# Reading a minibinder's interface with a GH26 hydrolase

The binder covers an exposed strand at the N-terminus of the target, a glycoside hydrolase family 26 protein from Eubacteriales, along with a neighbouring helix and nearby loops.

Target sequence: MTLSFHWFSPIDGHDKSFYAENTDFDASRILIDGTAERAAFYHDMDIVAEELEKFREAEIPVLWRPFHESDGDWFWWGAKGPETAKELYKLMFEYYTQVHHLNHLLWVWNCRLKEGYPGDAYVDVISVDIYLEKYAKTDYHEDYMKLIASTTKNKVAALAEVGYLPDVEMLEQSHTPWAYYMTWSKEFCIGEQYNSTTQLQKMYASDYALTIDCRRKNV

Starting binder, 63 residues: SRLRKLLRSFSPNAKITIEEDEENNLVIITVEIPGGILIITFYKDRDGDIDADDAVIELILRR

Predicted starting complex, target first:
């Protein structure tokens, strides 16, 4: 199973969002001992670890993709640069492996910038998210070559999110070995099928985090 | 099954909803967790069975 994580900024007293434009949360303060930001970061990681533990007990391996799109400045975890995001990733990796013993996680690094690469010891899968402005028939081969340049090891590579799926015939011809590729529907439906007012008010105020059409048809 | 074991591991008071999107051939499980929500989406195969290998999970933590 693959898992995407949308982490609202950890500390109270800031506008809570995972989008950097909607919060003043400074991710670089997590890296400073004794800050409230660091304490809140670890507190939230404990909450998440309890949920991930349930997957381990059920014997379900998880493709865990924390701090996704860390090359961008649109999420608070990437807004201080890819090197800050790399250090956050390493903090989580050490905490989840050494303290919580979450040995069922496959660690998916998701970044276009090699400067964000935490090192081969921290990464099981290398990945990117690519949203083309318009449809193009493609195998994403050039993106694959850029991604594998982040490591000297033979890492498994994935298209973790794409707006347009790669063309299968082109993949076969180019021998571009994406291990997996995924699309999320652009239409995220907060229709009646998902629409409990309580759930939507708690979770939905931020944006379209999932683009799959969630509207259930009546039968 | 492993999915059944997973769902039983949540609090008895956790709100779990299961919905089908027949147009897109999906089964969508929503779980309220402390401070957040889990959304587990399964793609159905040609026989209408859940393909666990194609499952995707969204975890949202707002706290």
């Amino acid at each position: 199973m693959t898992l995407s994580f949308h982490w609202f900024s950890p500390i109270d007293g800031h506008d809570k969002s995972f989008y950097a434009e909607n919060t003043d949360f400074d991710a670089s303060r997590i890296l400073i001992d004794g800050t409230a930001e660091r304490a809140a970061f670890y507190h939230d990681m404990d909450i998440v670890a309890e949920e991930l533990e349930k997957f381990r007990e059920a014997e379900i391996p998880v493709l865990w993709r924390p701090f996704h799109e860390s090359d961008g400045d649109w999420f608070w975890w990437g807004a201080k640069g890819p090197e800050t995001a790399k250090e956050l990733y390493k903090l989580m990796f050490e905490y989840y492996t050494q303290v919580h013993h979450l040995n069922h996680l496959l660690w998916v690094w998701n970044c276009r910038l090699k400067e964000g690469y935490p090192g081969d010891a921290y990464v099981d899968v290398i990945s990117v998210d690519i949203y083309l402005e318009k449809y193009a028939k493609t195998d994403y081969h050039e993106d694959y070559m850029k991604l594998i340049a982040s490591t000297t090891k033979n890492k498994v590579a994935a298209l973790a999110e794409v707006g347009y799926l790669p063309d299968v015939e082109m993949l076969e011809q180019s021998h571009t070995p994406w291990a997996y590729y995924m699309t999320w529907s652009k239409e995220f439906c907060i229709g009646e099928q998902y629409n409990s007012t309580t759930q939507l008010q708690k979770m939905y105020a931020s944006d379209y985090a999932l683009t799959i059409d969630c509207r259930r048809k009546n039968v | 099954s492993r999915l059944r074991k997973l769902l039983r591991s949540f609090s008895p008071n956790a709100k779990i909803t299961i919905e089908e999107d027949e147009e897109n051939n999906l089964v969508i499980i929503t779980v309220e967790i402390p401070g957040g929500i889990l959304i587990i989406t399964f793609y159905k195969d040609r026989d209408g069975d859940i393909d666990a290998d194609d499952a995707v999970i969204e975890l949202i933590l707002r706290r």

The binder's fourth strand pairs with the target's first, while its helix lies against target Lys54 to Ile60. Every structure and binding effect here is computed, not measured. Substitutions are always in the binder, and each design is compared with the incumbent, the best so far.

## 1. Arg2→Glu

Helix residue Arg2 hydrogen-bonds to the backbone of target Glu59 and rests against Glu59 and Ile60. What is the predicted effect of Arg2→Glu? Negative. Glu2 keeps only target Ile60, probably because a carboxylate cannot donate that hydrogen bond and is repelled by Glu59.

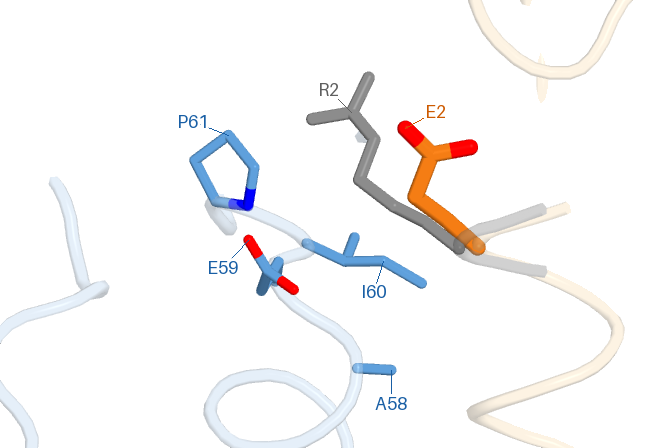
Arg2→Glu near target Glu59 and Ile60, with the old side chain gray, the new one orange and target residues blue. These views use one predicted model apiece and draw its polar contacts as dashes; the text follows the consensus of the predictions, so the two can differ.

## 2. Ile57→Gly and Leu61→Phe

Both residues pair with the target's strand, Ile57 also touching target Leu3 and Phe55, and Leu61 touching Phe5 and Asp44. Do these substitutions improve the binder? It appears not; predicted binding hardly changes. Yet Gly57 has no stable contact, and Phe61 moves to target Pro177, Trp178 and Ala179. The contacts do not explain why so different a pose fares similarly.

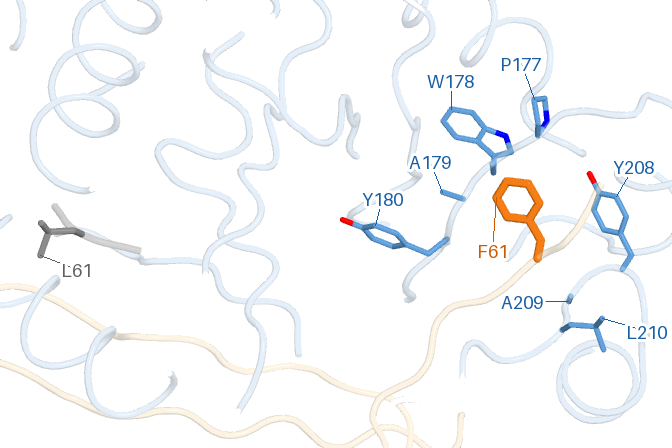
Leu61→Phe near target Pro177, Trp178 and Ala179, with the old binder overlaid on the new pose.

## 3. Phe10→Val

Phe10, in the helix, lies against target Lys54. Is the valine variant likely to gain or lose affinity? Likely to lose a great deal. No reliable pose emerges. Valine is short and a poorer helix former, so both packing and helix stability may suffer.

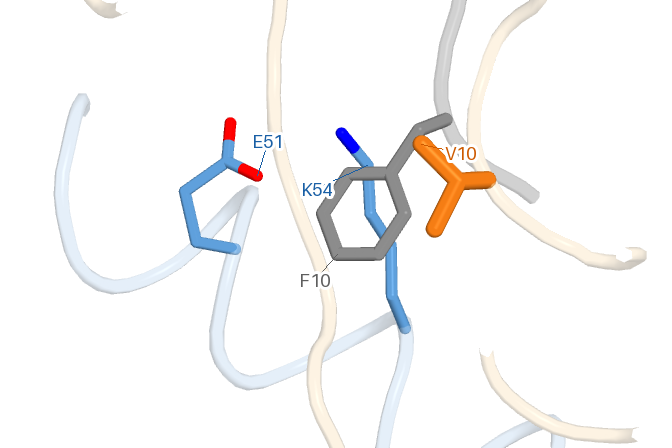
Phe10→Val near target Glu51 and Lys54, with the variant overlaid on the earlier pose.

## 4. Ala52→Ile and Val56→His

Loop residue Ala52 has no lasting contact, while Val56, on the fourth strand, touches target Thr2 and Trp184. What is the predicted effect of this pair? Positive, and it becomes the incumbent. Ile52 reaches target Met1 and Ile60, while His56 hydrogen-bonds to Thr2 and Ser4 and meets Met182. Added nonpolar burial and hydrogen bonding could each contribute.

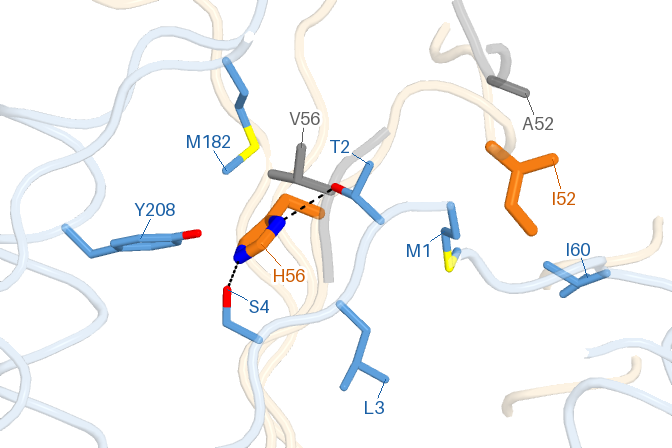
Ala52→Ile and Val56→His near target Met1, Thr2, Ser4, Ile60 and Met182.

## 5. Gly36→Asn and Ala55→Gln

Gly36, on the third strand, makes no regular contact; loop residue Ala55 touches target Met1 and shares a backbone hydrogen bond with Thr2. Is the binder improved? It appears not; predicted binding worsens sharply. Asn36 meets target Ile47, Gln55 loses Met1, and His56 slips off target Leu3 and Ser4. Either larger, polar side chain may unsettle the fit.

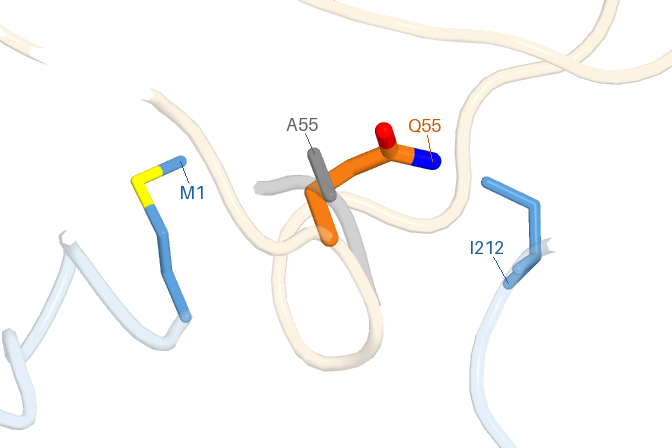
Ala55→Gln near target Met1 and Ile212.

## 6. Ile37→Lys

Ile37, on the third strand, touches target Thr197 and Gln201. Should lysine here gain or lose affinity? Likely neither; affinity probably holds. Lys37 settles on nothing, suggesting that these contacts are dispensable.

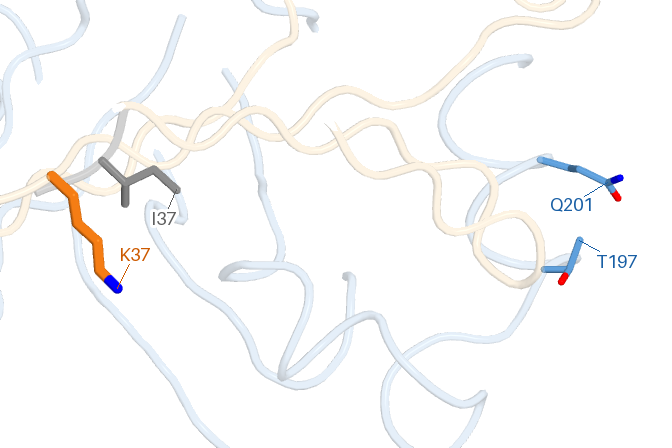
Ile37→Lys near target Thr197 and Gln201.

## 7. Ser9→Leu and Asp54→Arg

Helix residue Ser9 touches target Lys54, and loop residue Asp54 grazes target Arg216. What is the predicted effect of changing both? Positive, giving a new incumbent. Leu9 spreads across target Lys54, Glu57 and Ala58, while Arg54 only brushes Ile190. Leucine plausibly covers the nonpolar stems of those charged side chains, though arginine's share cannot be separated.

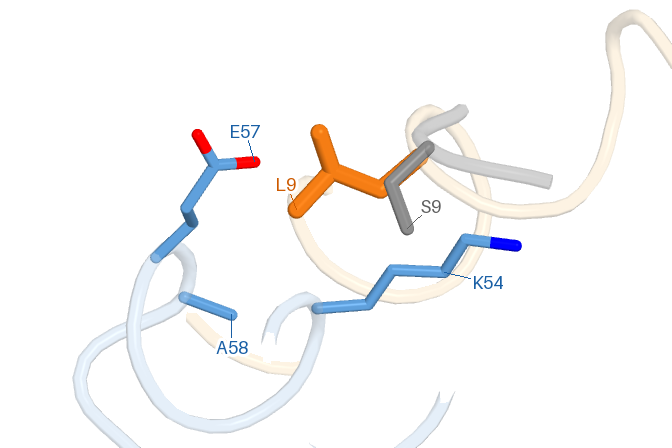
Ser9→Leu near target Lys54, Glu57 and Ala58.

## 8. Leu6→Gln and Arg62→Tyr

Helix residue Leu6 nestles among target Lys54, Phe55, Ala58 and Ile60; Arg62, near the C-terminus, rests on target Phe8. Does this pair help? It appears not; predicted binding falls steeply. Tyr62 retains Phe8, but Gln6 merely skims target Met1 and Ile60, and Arg2 loses its hold. A polar amide in a greasy patch is the likelier cause, though it is not tested alone.

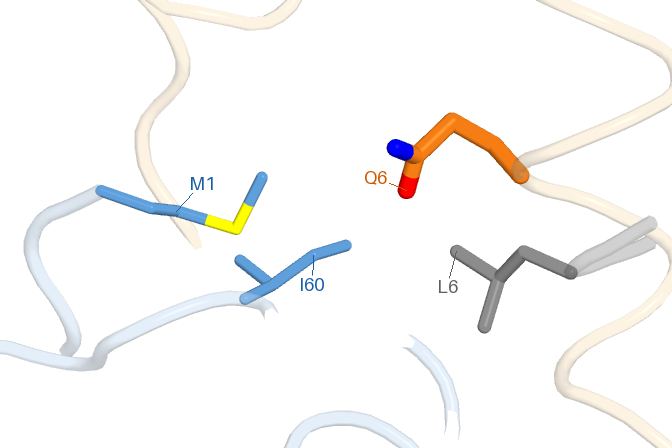
Leu6→Gln near target Met1 and Ile60, with the old binder overlaid on the new pose.

## 9. Ile52→Ala and His56→Val

Ile52 covers target Met1 and Ile60, and His56 hydrogen-bonds to Thr2 and Ser4. Is restoring the starting residues likely to gain or lose affinity? Likely to lose it heavily. Ala52 scarcely reaches Met1, and Val56 keeps only target Trp184. The pair evidently still matters alongside Leu9 and Arg54.

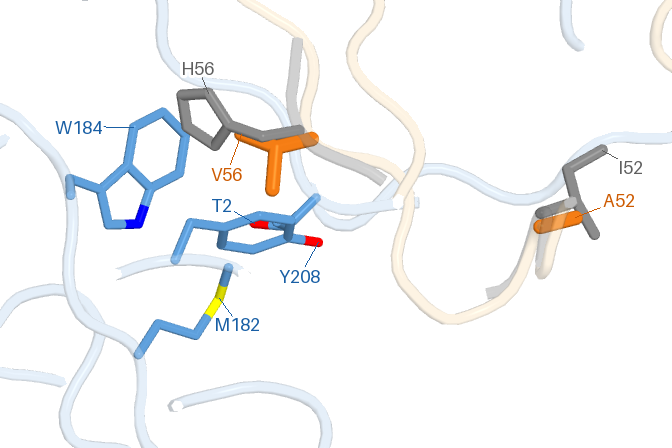
His56→Val and Ile52→Ala near target Thr2, Met182 and Trp184, with the old binder overlaid on the new pose.

## 10. Leu9→Ser and His56→Val

Leu9 spans target Lys54, Glu57 and Ala58, while His56 bonds to the target's strand. What is the predicted effect of reverting these two? Negative. Ser9 keeps only Lys54, and Val56 touches target Thr2, Met182, Trp184 and Ile212 without hydrogen bonding. Lost coverage, lost bonds or both may be responsible.

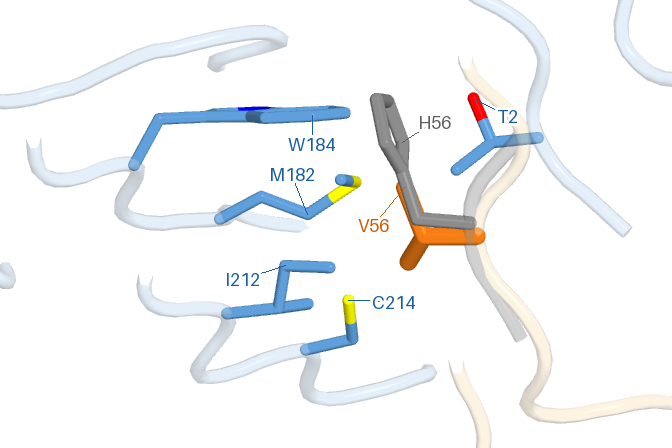
His56→Val near target Thr2, Met182, Trp184 and Ile212, with the old binder overlaid on the new pose.

## 11. Ile60→Arg

The binder's Ile60, on the fourth strand, sits against target Phe8. Is arginine an improvement? It appears not; predicted binding worsens. Arg60 makes only glancing contact with target His6 and Phe8. A branched, nonpolar side chain probably suits both the strand and the ring better than a flexible, charged one.

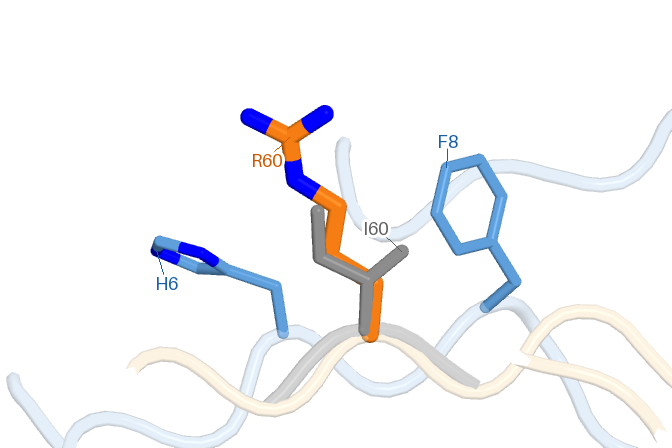
Ile60→Arg near target His6 and Phe8.

## 12. Phe10→Tyr

Phe10 now touches target Lys54 and Phe55. Should adding a hydroxyl gain or lose affinity? Likely to lose it. Tyr10 hydrogen-bonds to target Glu51 but leaves Phe55, and the new bond may not repay the disturbed packing. Taken with valine, this suggests a preference for a large, wholly nonpolar side chain.

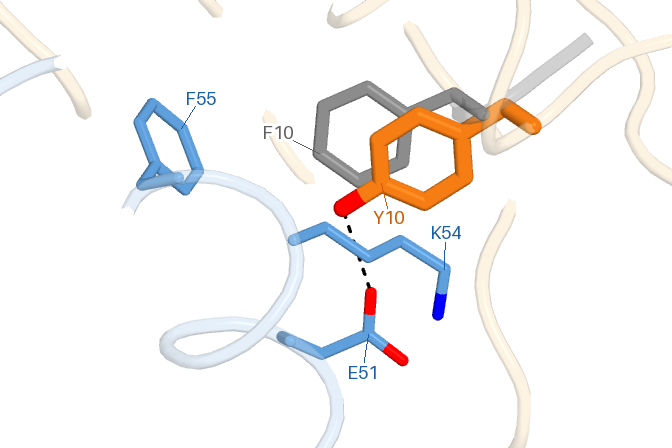
Phe10→Tyr near target Glu51, Lys54 and Phe55.

## 13. Asn24→Ser

Loop residue Asn24 has no persistent target contact. What is the predicted effect of serine? Neutral. Ser24 has none either, as fits a polar exchange outside the interface.

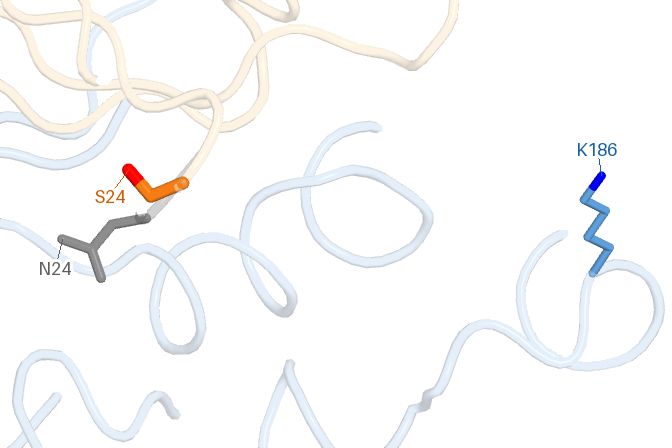
Asn24→Ser with target Lys186.

## 14. Ile57→Gly

Ile57 touches target Met1, Leu3, Phe55 and Val62, and its backbone pairs with Thr2 and Ser4. Does glycine improve the binder? It appears so, and this design becomes the incumbent. Gly57 keeps the pairing and adds hydrogen bonding to Ser4, while binder Tyr43 reaches target Leu200 and Gln201. Removing bulk may let the strand reseat. Design 2 shows no gain from this substitution alongside Phe61 in the starting binder, so context probably matters.

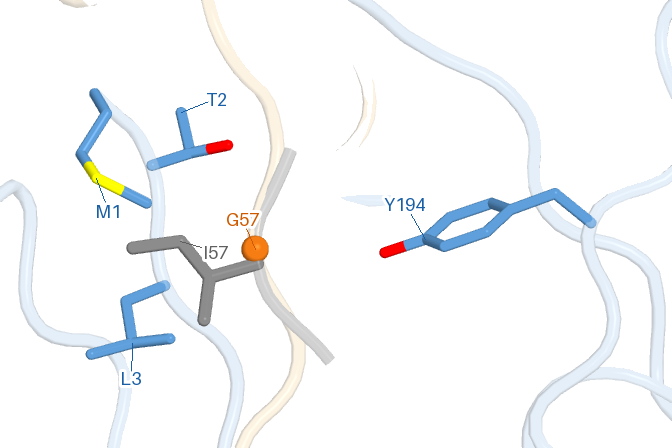
Ile57→Gly near target Met1, Thr2 and Leu3, with the old binder overlaid on the new pose.

## 15. Leu61→Phe and Arg62→Glu

Leu61 touches target Phe5 and Asp44, and Arg62 touches Phe8. Is this variant likely to gain or lose affinity? Likely neither. Phe61 extends to target Ile47 and Val48, and Glu62 keeps Phe8 while its backbone bonds to Lys16. The extra contacts bring no clear predicted benefit.

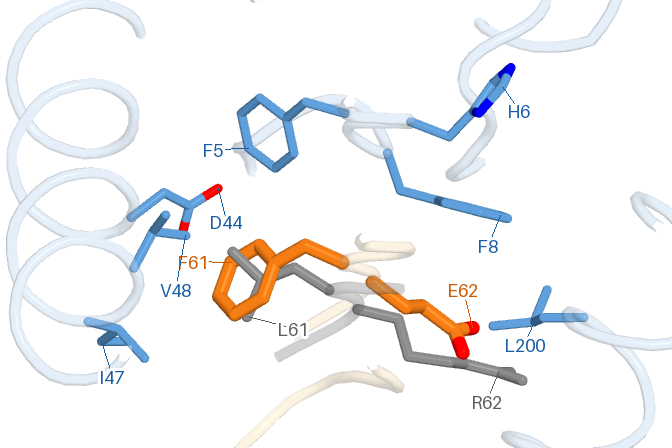
Leu61→Phe and Arg62→Glu near target Phe5, Phe8, Asp44, Ile47 and Val48.

## 16. Glu58→Asp and Leu61→Phe

Glu58, on the fourth strand, hydrogen-bonds to target His6, and Leu61 lies on Phe5 and Asp44. What is the predicted effect here? Neutral. Asp58 keeps the bond and touches target Trp184, while Phe61 again reaches Ile47 and Val48. Each replacement seems to preserve its predecessor's role.

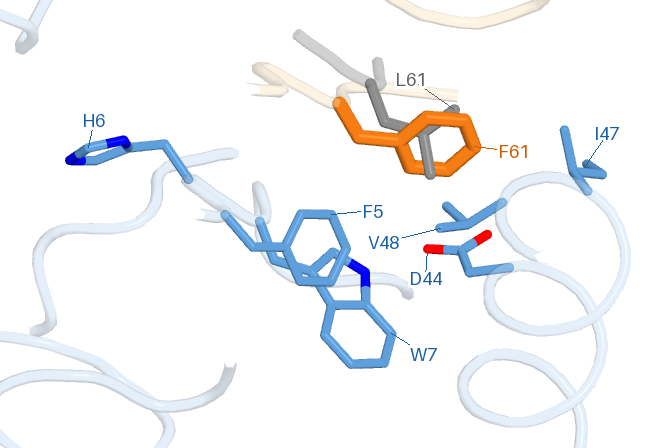
Leu61→Phe near target Phe5, Asp44, Ile47 and Val48.

## 17. Ile33→Met and Ile40→Ala

Ile33, on the second strand, touches target Glu51; Ile40, on the third, touches Met1. Is the binder improved? It appears not; predicted binding worsens. Met33 keeps Glu51, but Ala40 hardly reaches Met1, and binder Ile52 loses it too. Poorer packing around Met1, or a sheet weakened by losing branched residues, could explain this.

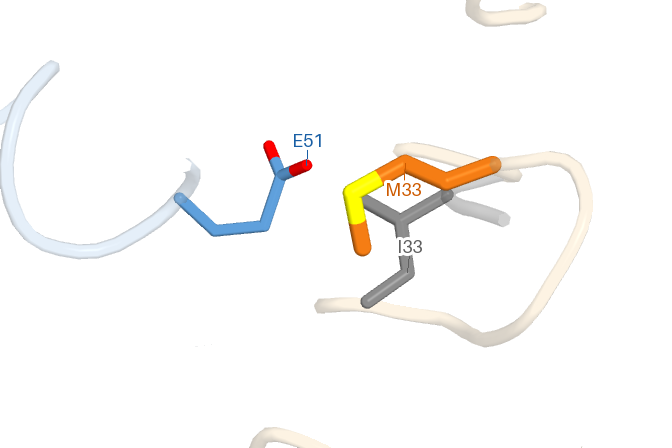
Ile33→Met near target Glu51, with the old binder overlaid on the new pose.

## What this target wants

Design 14 is the best overall, carrying Ser9→Leu, Ala52→Ile, Asp54→Arg, Val56→His and Ile57→Gly. It is predicted to bind far better than the start, with a confidently modelled interface.

Final binder: SRLRKLLRLFSPNAKITIEEDEENNLVIITVEIPGGILIITFYKDRDGDIDIDRAHGELILRR

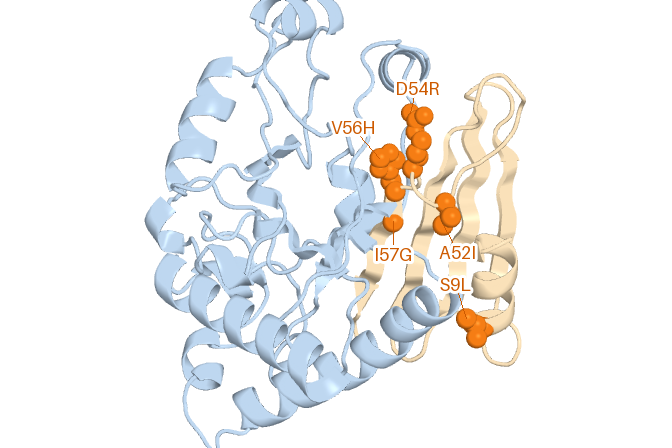
The final complex, target pale blue and binder pale orange, with side chains that differ from the start as orange spheres.

The predictions favor a strand paired with target Thr2 to Phe8. Along it they favor histidine at binder position 56 for hydrogen bonding, glycine at 57 in this setting, an acid at 58 facing target His6, and nonpolar residues at 59 to 61, with leucine or phenylalanine at 61. Binder Ile40 and Ile52 cover target Met1.

On the binder's helix, they favor Arg2 beside target Glu59, and nonpolar Leu6, Leu9 and Phe10 over target Lys54 to Ile60. Binder positions 24 and 37 appear tolerant.

The predictions argue against an acid at binder position 2, valine or tyrosine at 10, and arginine at 60. Less certainly, since these changes come in pairs, they discourage polar residues at 6, 9, 36 and 55, alanine at 40 and 52, and valine at 56.